Client: The target is a UDP-glucuronosyl/UDP-glucosyltransferase from rosids.

Target sequence: MKTLCFSVFSAISGAYLTVPARLQSGPVEPSVDDLKKPLLGFPQTSLTSLKAFQAQELSYIFKSFDGNPAVYYRVIDCLTSCTAIVIKTCTQMEGPYVDFMKTRFQKKFLLSGPLTPEPQLGALEQKWADWLGQHPPKSVIFCSFGSKTFRNKDQIKELATGLELTGLPFFLVLNFPAGVNGQAELEQALPKRFMEAIKGRGVIHTGWVQQQLILAHQSVGCYVCHSGYLLLND

Starting minibinder: SDAEIEAEARRQRRAGGRVEIVLVSDDPDAIPVNIGFNPDSEASFERGLRVLLVFRRVIARRFPVRLRPRRSS

Backbone model:
């Protein structure tokens, strides 16, 4: 069976986290201080330490919950067992880290950008095609974030406020985990006054959309998304 | 600064037409964002630049903005 693993990490983050010595440390969760320094085997580059907030953000993948293994081990299993690995980068920016990952996992690597082509799955859903068609070419902002991107509801409000301040039409997708009532979370984060003010100009959607088909629509001129590979940028 | 962001966006437009800028902040509560647009007119460029500058102010309020230009491929 041929499988693809889409890395949720940038190449530098992937290299930093998957140095074999981390597996040899055993099941103990690394401390934030442990995560500030690269382990033996990490490529020799200008990155010699992480800032505390970077180390803290990385610490979450090592936490286990209610007997479930930490996400880190599931990620390693996926990277080890798949046929090819897809990462969001280019070789000119992160070449040494991509080379490390290729050697570490001995897999074919497919490099992607923010606009990764998907297999054609059909036509864009009519309601979205109709809404997008009401707007001038290249005028719509497409904005997509997972709920794990936000640490609190104030950040969702700041995002929505920023979109309103542009004065441009926007399509905001907020993806919440399974079992969470996305509409209820949205109503808690955004005042009713705001929702009335954007009516007709903005769409705020919780759930899955045909993202690649929306991004390809001629009315979309700008996209905004959270970049996972930013965790280890200087 | 806003001027640095505009200068980089215009540099990228001249180099390959497409603009992609990553806004990064040292603020642990800031949302790191990737903002991209492919302008076909000065008007569409100015709309994309407006988005960049608004999001810089909203997301990276008190900390330096680091830019990560994307190479044309």
């Amino acid at each position: 069976m041929k499988t693809l693993c889409f890395s949720v990490f940038s190449a530098i983050s992937g290299a930093y986290l998957t140095v074999p010595a981390r597996l040899q440390s055993g099941p103990v969760e690394p401390s934030v201080d442990d995560l500030k320094k690269p382990l033996l085997g990490f490529p020799q580059t200008s990155l010699t330490s992480l800032k505390a907030f970077q180390a803290q953000e990385l610490s979450y993948i090592f936490k286990s919950f209610d007997g479930n293994p930490a996400v880190y081990y599931r990620v390693i299993d996926c990277l080890t067992s798949c046929t090819a690995i897809v990462i969001k980068t280019c070789t000119q920016m992160e070449g040494p880290y991509v080379d490390f990952m290729k050697t570490r996992f001995q897999k074919k690597f497919l490099l992607s950008g923010p606009l990764t082509p998907e297999p054609q799955l059909g036509a864009l859903e009519q309601k979205w095609a109709d809404w997008l068609g009401q707007h001038p070419p290249k005028s719509v902002i497409f904005c997509s974030f997972g709920s794990k991107t936000f640490r609190n509801k104030d950040q969702i409000k700041e995002l929505a406020t920023g979109l309103e301040l542009t004065g441009l039409p926007f399509f905001l997708v907020l993806n919440f985990p399974a079992g969470v009532n996305g509409q209820a979370e949205l109503e808690q984060a955004l005042p009713k006054r705001f929702m009335e003010a954007i009516k007709g100009r903005g769409v705020i959607h919780t759930g899955w959309v045909q993202q690649q088909l929306i991004l390809a629509h001629q009315s979309v001129g700008c996209y905004v998304c959270h970049s996972g590979y930013l965790l280890l940028n200087d | 600064s806003d001027a640095e962001i505009e200068a980089e966006a215009r540099r990228q437009r001249r180099a390959g037409g497409r603009v992609e800028i990553v806004l990064v902040s040292d603020d642990p509560d800031a949302i790191p964002v990737n903002i991209g647009f492919n302008p076909d007119s000065e008007a569409s460029f100015e709309r994309g630049l407006r988005v960049l500058l608004v999001f810089r102010r909203v997301i990276a309020r008190r900390f330096p903005v680091r830019l990560r230009p994307r190479r044309s491929s």

Consultant: All structures and binding outcomes here are computed, not measured.

Client: What happens when the binder's arginine 70 is changed to phenylalanine?

Consultant: Predicted affinity rises sharply, making this design the incumbent. Arg70 has no stable contact, whereas Phe70 rests against the target's Tyr223, plausibly a good match of aromatic rings. The binder also repositions, its Pro32 gaining a backbone hydrogen bond to the target's Ser227, so the ring may be only part of the benefit.

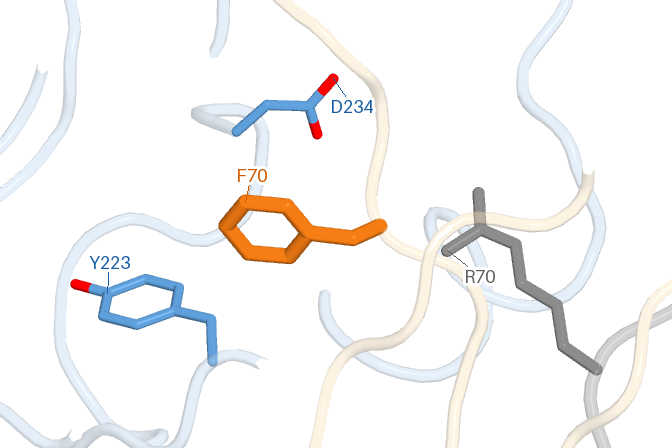
Arginine 70 to phenylalanine near target Tyr223 and Asp234, with the old side chain gray, the new one orange and target residues blue. Throughout, dashed lines are the polar contacts of just the one model drawn; the text counts only contacts that most of the models share.

Client: And valine 33 to glutamate, in the binder's second strand?

Consultant: It badly underperforms the incumbent in silico and is dropped. Both side chains touch the target's Phe145, and glutamate adds a salt bridge to its Arg151. But the binder shifts, and its Asp29 loses its own bridge to that arginine. A charge probably suits this hydrophobic spot poorly.

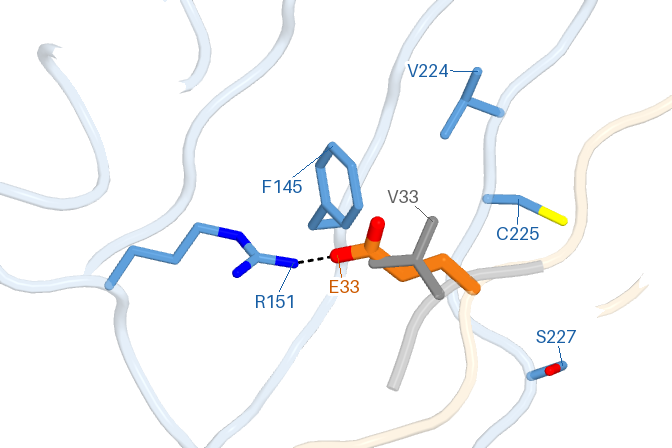
Valine 33 to glutamate, with target Phe145, Arg151 and Val224.

Client: How about glutamate 20 to proline with phenylalanine 70 to leucine?

Consultant: Predicted affinity falls steeply, so neither stays. Glu20 lies against the target's Phe53 and Phe70 against its Tyr223; neither replacement keeps a lasting contact. Losing the ring is a plausible cause, but this trial cannot separate the swaps.

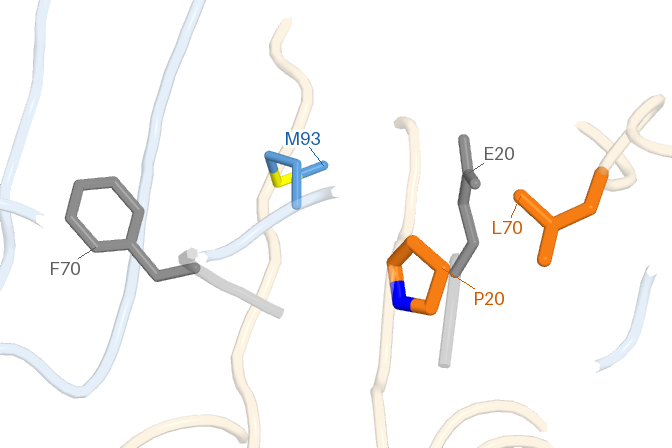
Glutamate 20 to proline and phenylalanine 70 to leucine, with target Met93.

Client: What do proline 32 to histidine and arginine 66 to glutamine do?

Consultant: The pair underperforms by a wide margin in silico and is discarded. His32 keeps the backbone bond to the target's Ser227, while Gln66 loses the arginine's faint contact with target Glu57 and Tyr60. The binder moves, but these small local changes hardly explain the drop.

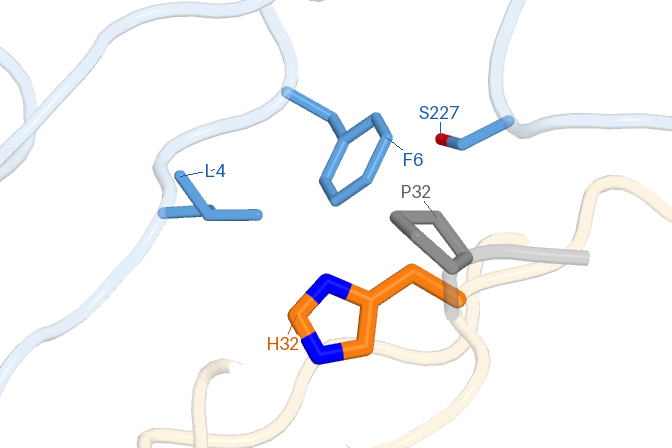
Proline 32 to histidine, with target Leu4, Phe6 and Ser227.

Client: Suppose asparagine 34 goes to serine and glycine 36 to methionine?

Consultant: Predicted affinity falls, and the incumbent stands. These strand positions keep their backbone hydrogen bonds to the target's Cys225 and Tyr223. Serine gives up asparagine's contact with target Ser227, while methionine adds packing against Tyr223. The lost contact or the added bulk could account for the shifted binding.

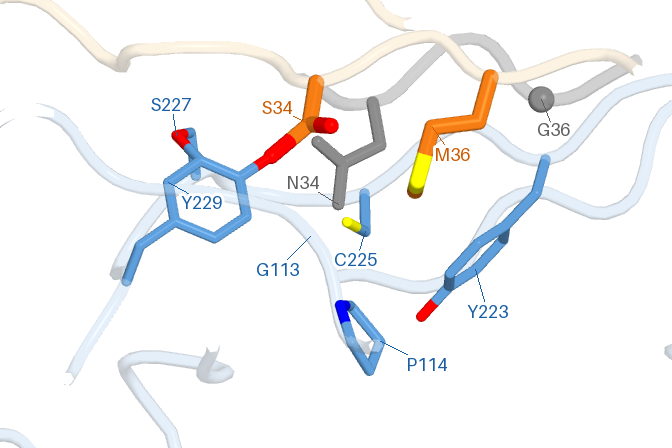
Asparagine 34 to serine and glycine 36 to methionine, with target Tyr223, Cys225 and Ser227.

Client: What about glutamate 20 to leucine alone?

Consultant: The result is a large fall in predicted affinity, and glutamate stays. Like proline, leucine fails to hold the contact with the target's Phe53, and the binder settles differently. This loop position seems to prefer glutamate, though the contacts don't show why.

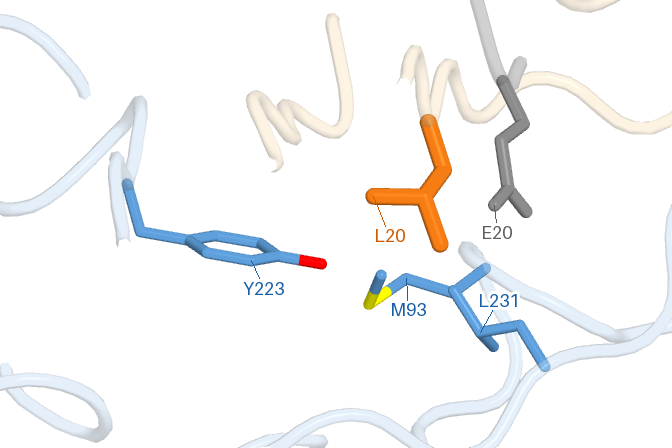
Glutamate 20 to leucine, with target Met93, Tyr223 and Leu231.

Client: And arginine 68 to lysine, in the third strand?

Consultant: Predicted affinity is essentially unchanged, so arginine remains. Its salt bridge to the target's Glu57 disappears, as does the binder's Glu20 contact with target Phe53. Neither looks essential, so that Phe53 contact is unlikely to explain the losses at position 20.

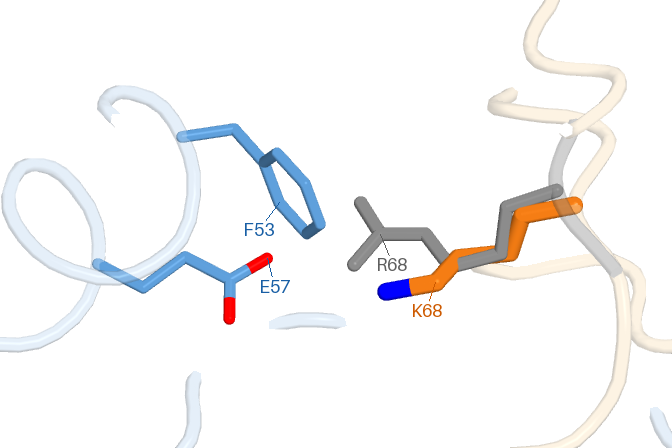
Arginine 68 to lysine, with target Phe53 and Glu57.

Client: How does aspartate 29 to glycine fare alongside arginine 62 to tyrosine?

Consultant: It underperforms in silico and is set aside. Both loop positions lose salt bridges: Gly29 makes only a backbone hydrogen bond to the target's Arg151, and Tyr62 leans on target Glu158 while losing touch with Gln155. Lost charge pairing, glycine's flexibility or tyrosine's shape could each contribute.

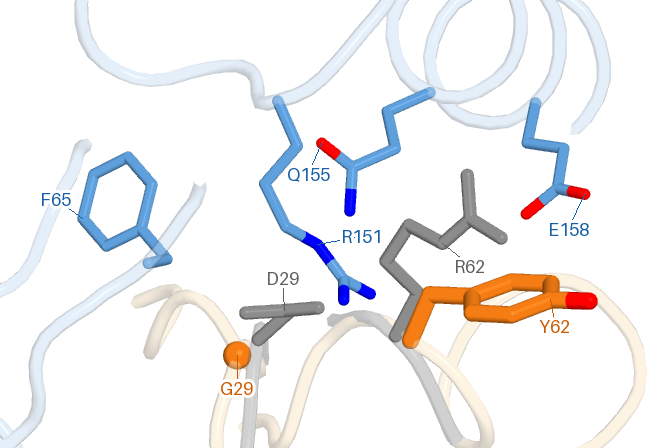
Aspartate 29 to glycine and arginine 62 to tyrosine, with target Arg151, Gln155 and Glu158.

Client: What comes of arginine 18 to tryptophan?

Consultant: Predicted affinity drops heavily, leaving the incumbent in place. Arg18 lies against the target's Phe53, but tryptophan finds no stable partner and the binder moves. The bulky ring may not fit where a flexible chain does.

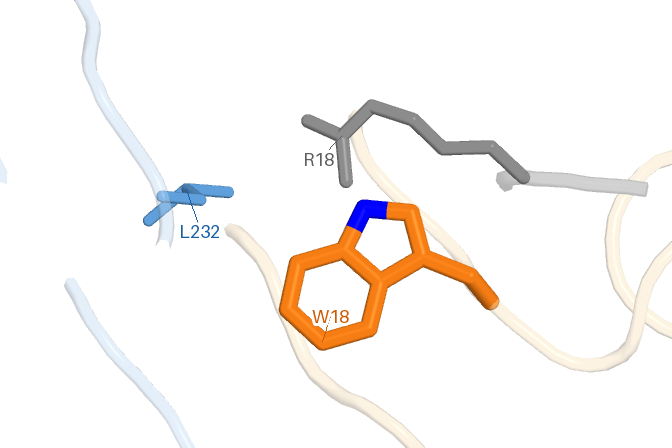
Arginine 18 to tryptophan, with target Leu232.

Client: And arginine 47 to valine together with proline 64 to aspartate?

Consultant: This design outperforms the incumbent in silico and replaces it, carrying both swaps forward. In the binder's second helix, Arg47 touches the target's Ser139 and Leu168; valine keeps just the leucine, a natural hydrophobic partner. Asp64 grazes target Phe53, where proline has no stable contact. The binder shifts too, and neither swap can take the credit alone.

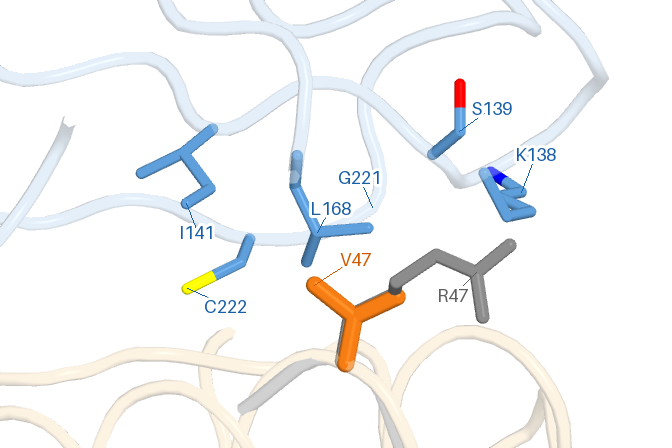
Arginine 47 to valine, with target Ser139, Ile141 and Leu168.

Client: What about valine 51 to proline, in that same helix?

Consultant: Predicted affinity plunges, so valine is retained. Either residue touches the target's Ile141, but with proline the binder's Ala43 and Ser44 lose their hold on target Lys138 and Gly221. Proline cannot donate a backbone hydrogen bond and likely distorts the helix.

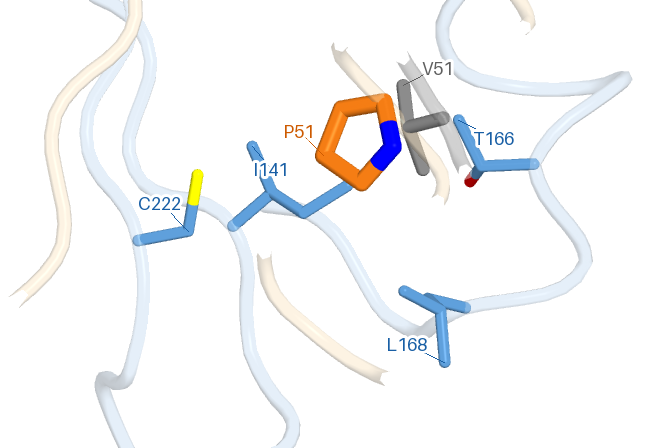
Valine 51 to proline, with target Ile141, Thr166 and Leu168.

Client: Suppose asparagine 38 goes to arginine and phenylalanine 63 to tyrosine?

Consultant: In silico the pair underperforms severely and is not kept. Asn38 only brushes the target's Lys138; arginine hydrogen-bonds to the target backbone at Leu215, His217 and Val220, but brings positive charge close to that lysine. Tyr63 loses phenylalanine's packing with target Phe150 and Gln155. Repulsion, an awkward hydroxyl or both may be responsible.

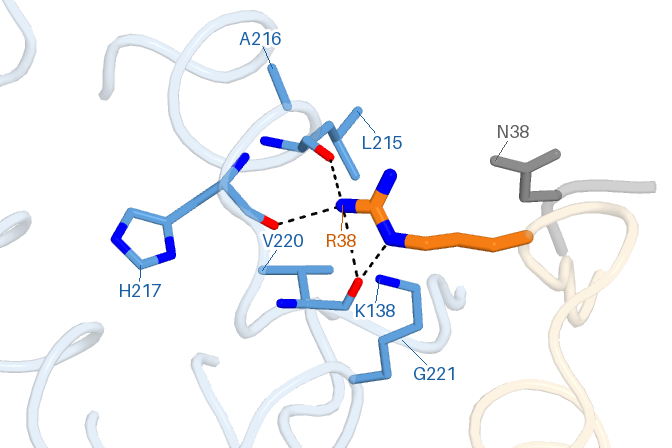
Asparagine 38 to arginine, with target Lys138, Leu215, His217 and Val220.

Client: What does asparagine 34 to aspartate do?

Consultant: Predicted affinity holds level, and the incumbent stays. Aspartate preserves the backbone bond to the target's Cys225 and the contact with its Ser227, adding a hydrogen bond to that serine. The cost of taking a charge out of water may cancel the gain.

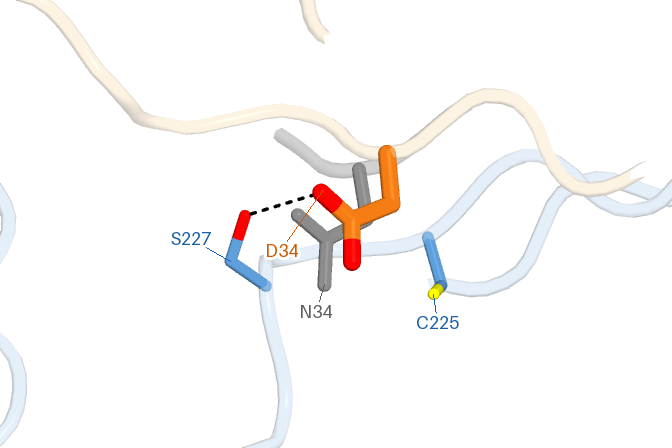
Asparagine 34 to aspartate, with target Cys225 and Ser227.

Client: And asparagine 34 to aspartate combined with arginine 62 to serine?

Consultant: The design performs on a par with the incumbent in silico, and neither swap is adopted. Asp34 behaves as before, while Ser62 trades arginine's salt bridge with the target's Glu158 for a hydrogen bond. Since Asp34 alone is neutral, that bridge appears dispensable.

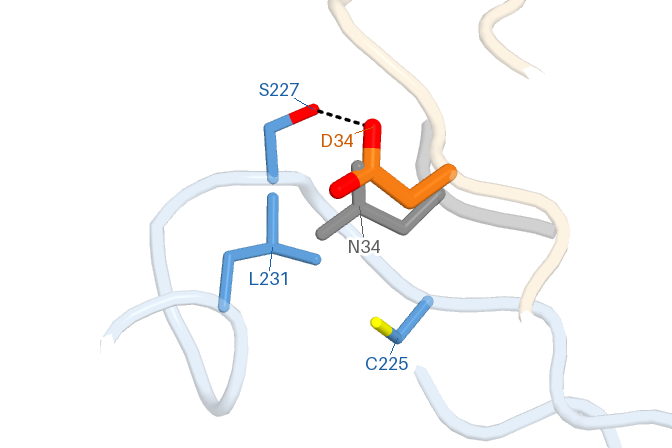
Asparagine 34 to aspartate, with target Cys225, Ser227 and Leu231.

Client: How about aspartate 29 to leucine with arginine 50 to isoleucine?

Consultant: There is no real change in predicted affinity, so the incumbent remains. Leu29 loses the salt bridge to the target's Arg151 but still lies against it and adds a backbone hydrogen bond. Ile50 loses arginine's hydrogen bond to target Thr166 while staying on Leu168. Preserved packing may be enough at both sites.

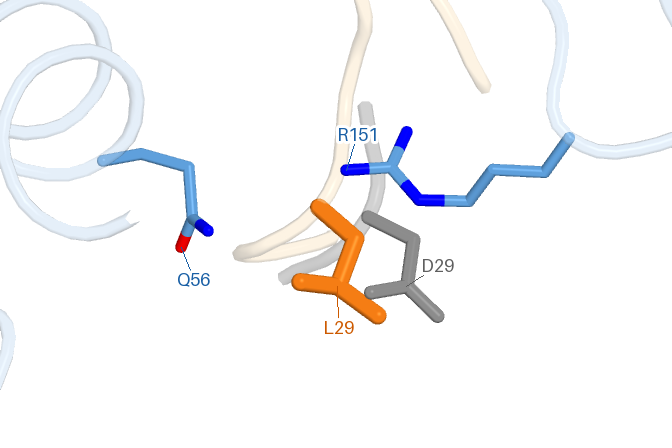
Aspartate 29 to leucine, with target Gln56 and Arg151.

Client: Which design is best overall?

Consultant: The one with Phe70, Val47 and Asp64. It far outperforms the starting design in silico, and its interface is predicted with confidence.

Final sequence: SDAEIEAEARRQRRAGGRVEIVLVSDDPDAIPVNIGFNPDSEASFEVGLRVLLVFRRVIARRFDVRLRPFRSS

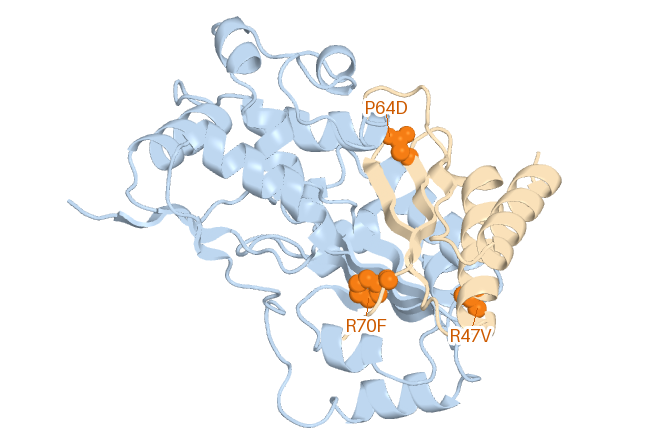
The final complex, target pale blue and binder pale orange, with side chains that differ from the start as orange spheres.

Client: So what does this target want from a binder?

Consultant: The predictions favor a paired strand flanked by hydrophobic packing. Binder positions 32, 34 and 36 make backbone bonds to the target's Ser227, Cys225 and Tyr223. Around them, the binder's Ile31 and Phe63 meet target Phe150, Val33 meets Phe145, and Ile35 meets Val224. Phenylalanine at binder position 70, against target Tyr223, gives the clearest single gain.

The favored binder also has an unbroken helix whose nonpolar Val47, Val51, Val54, Phe55 and Val58 cover the target's Ile141, Leu159, Leu163, Leu165 and Leu168. Its Arg18 and Glu20 are best kept, though the reasons are unclear. Individual salt bridges from binder positions 29, 62 and 68 seem optional, and position 34 accepts asparagine or aspartate.

The predictions argue against glutamate at binder position 33, proline at 51, tryptophan at 18 and leucine at 20. More tentatively, since these swaps come only in pairs, they discourage bulk at 36, tyrosine at 63 and positive charge at 38 beside the target's Lys138.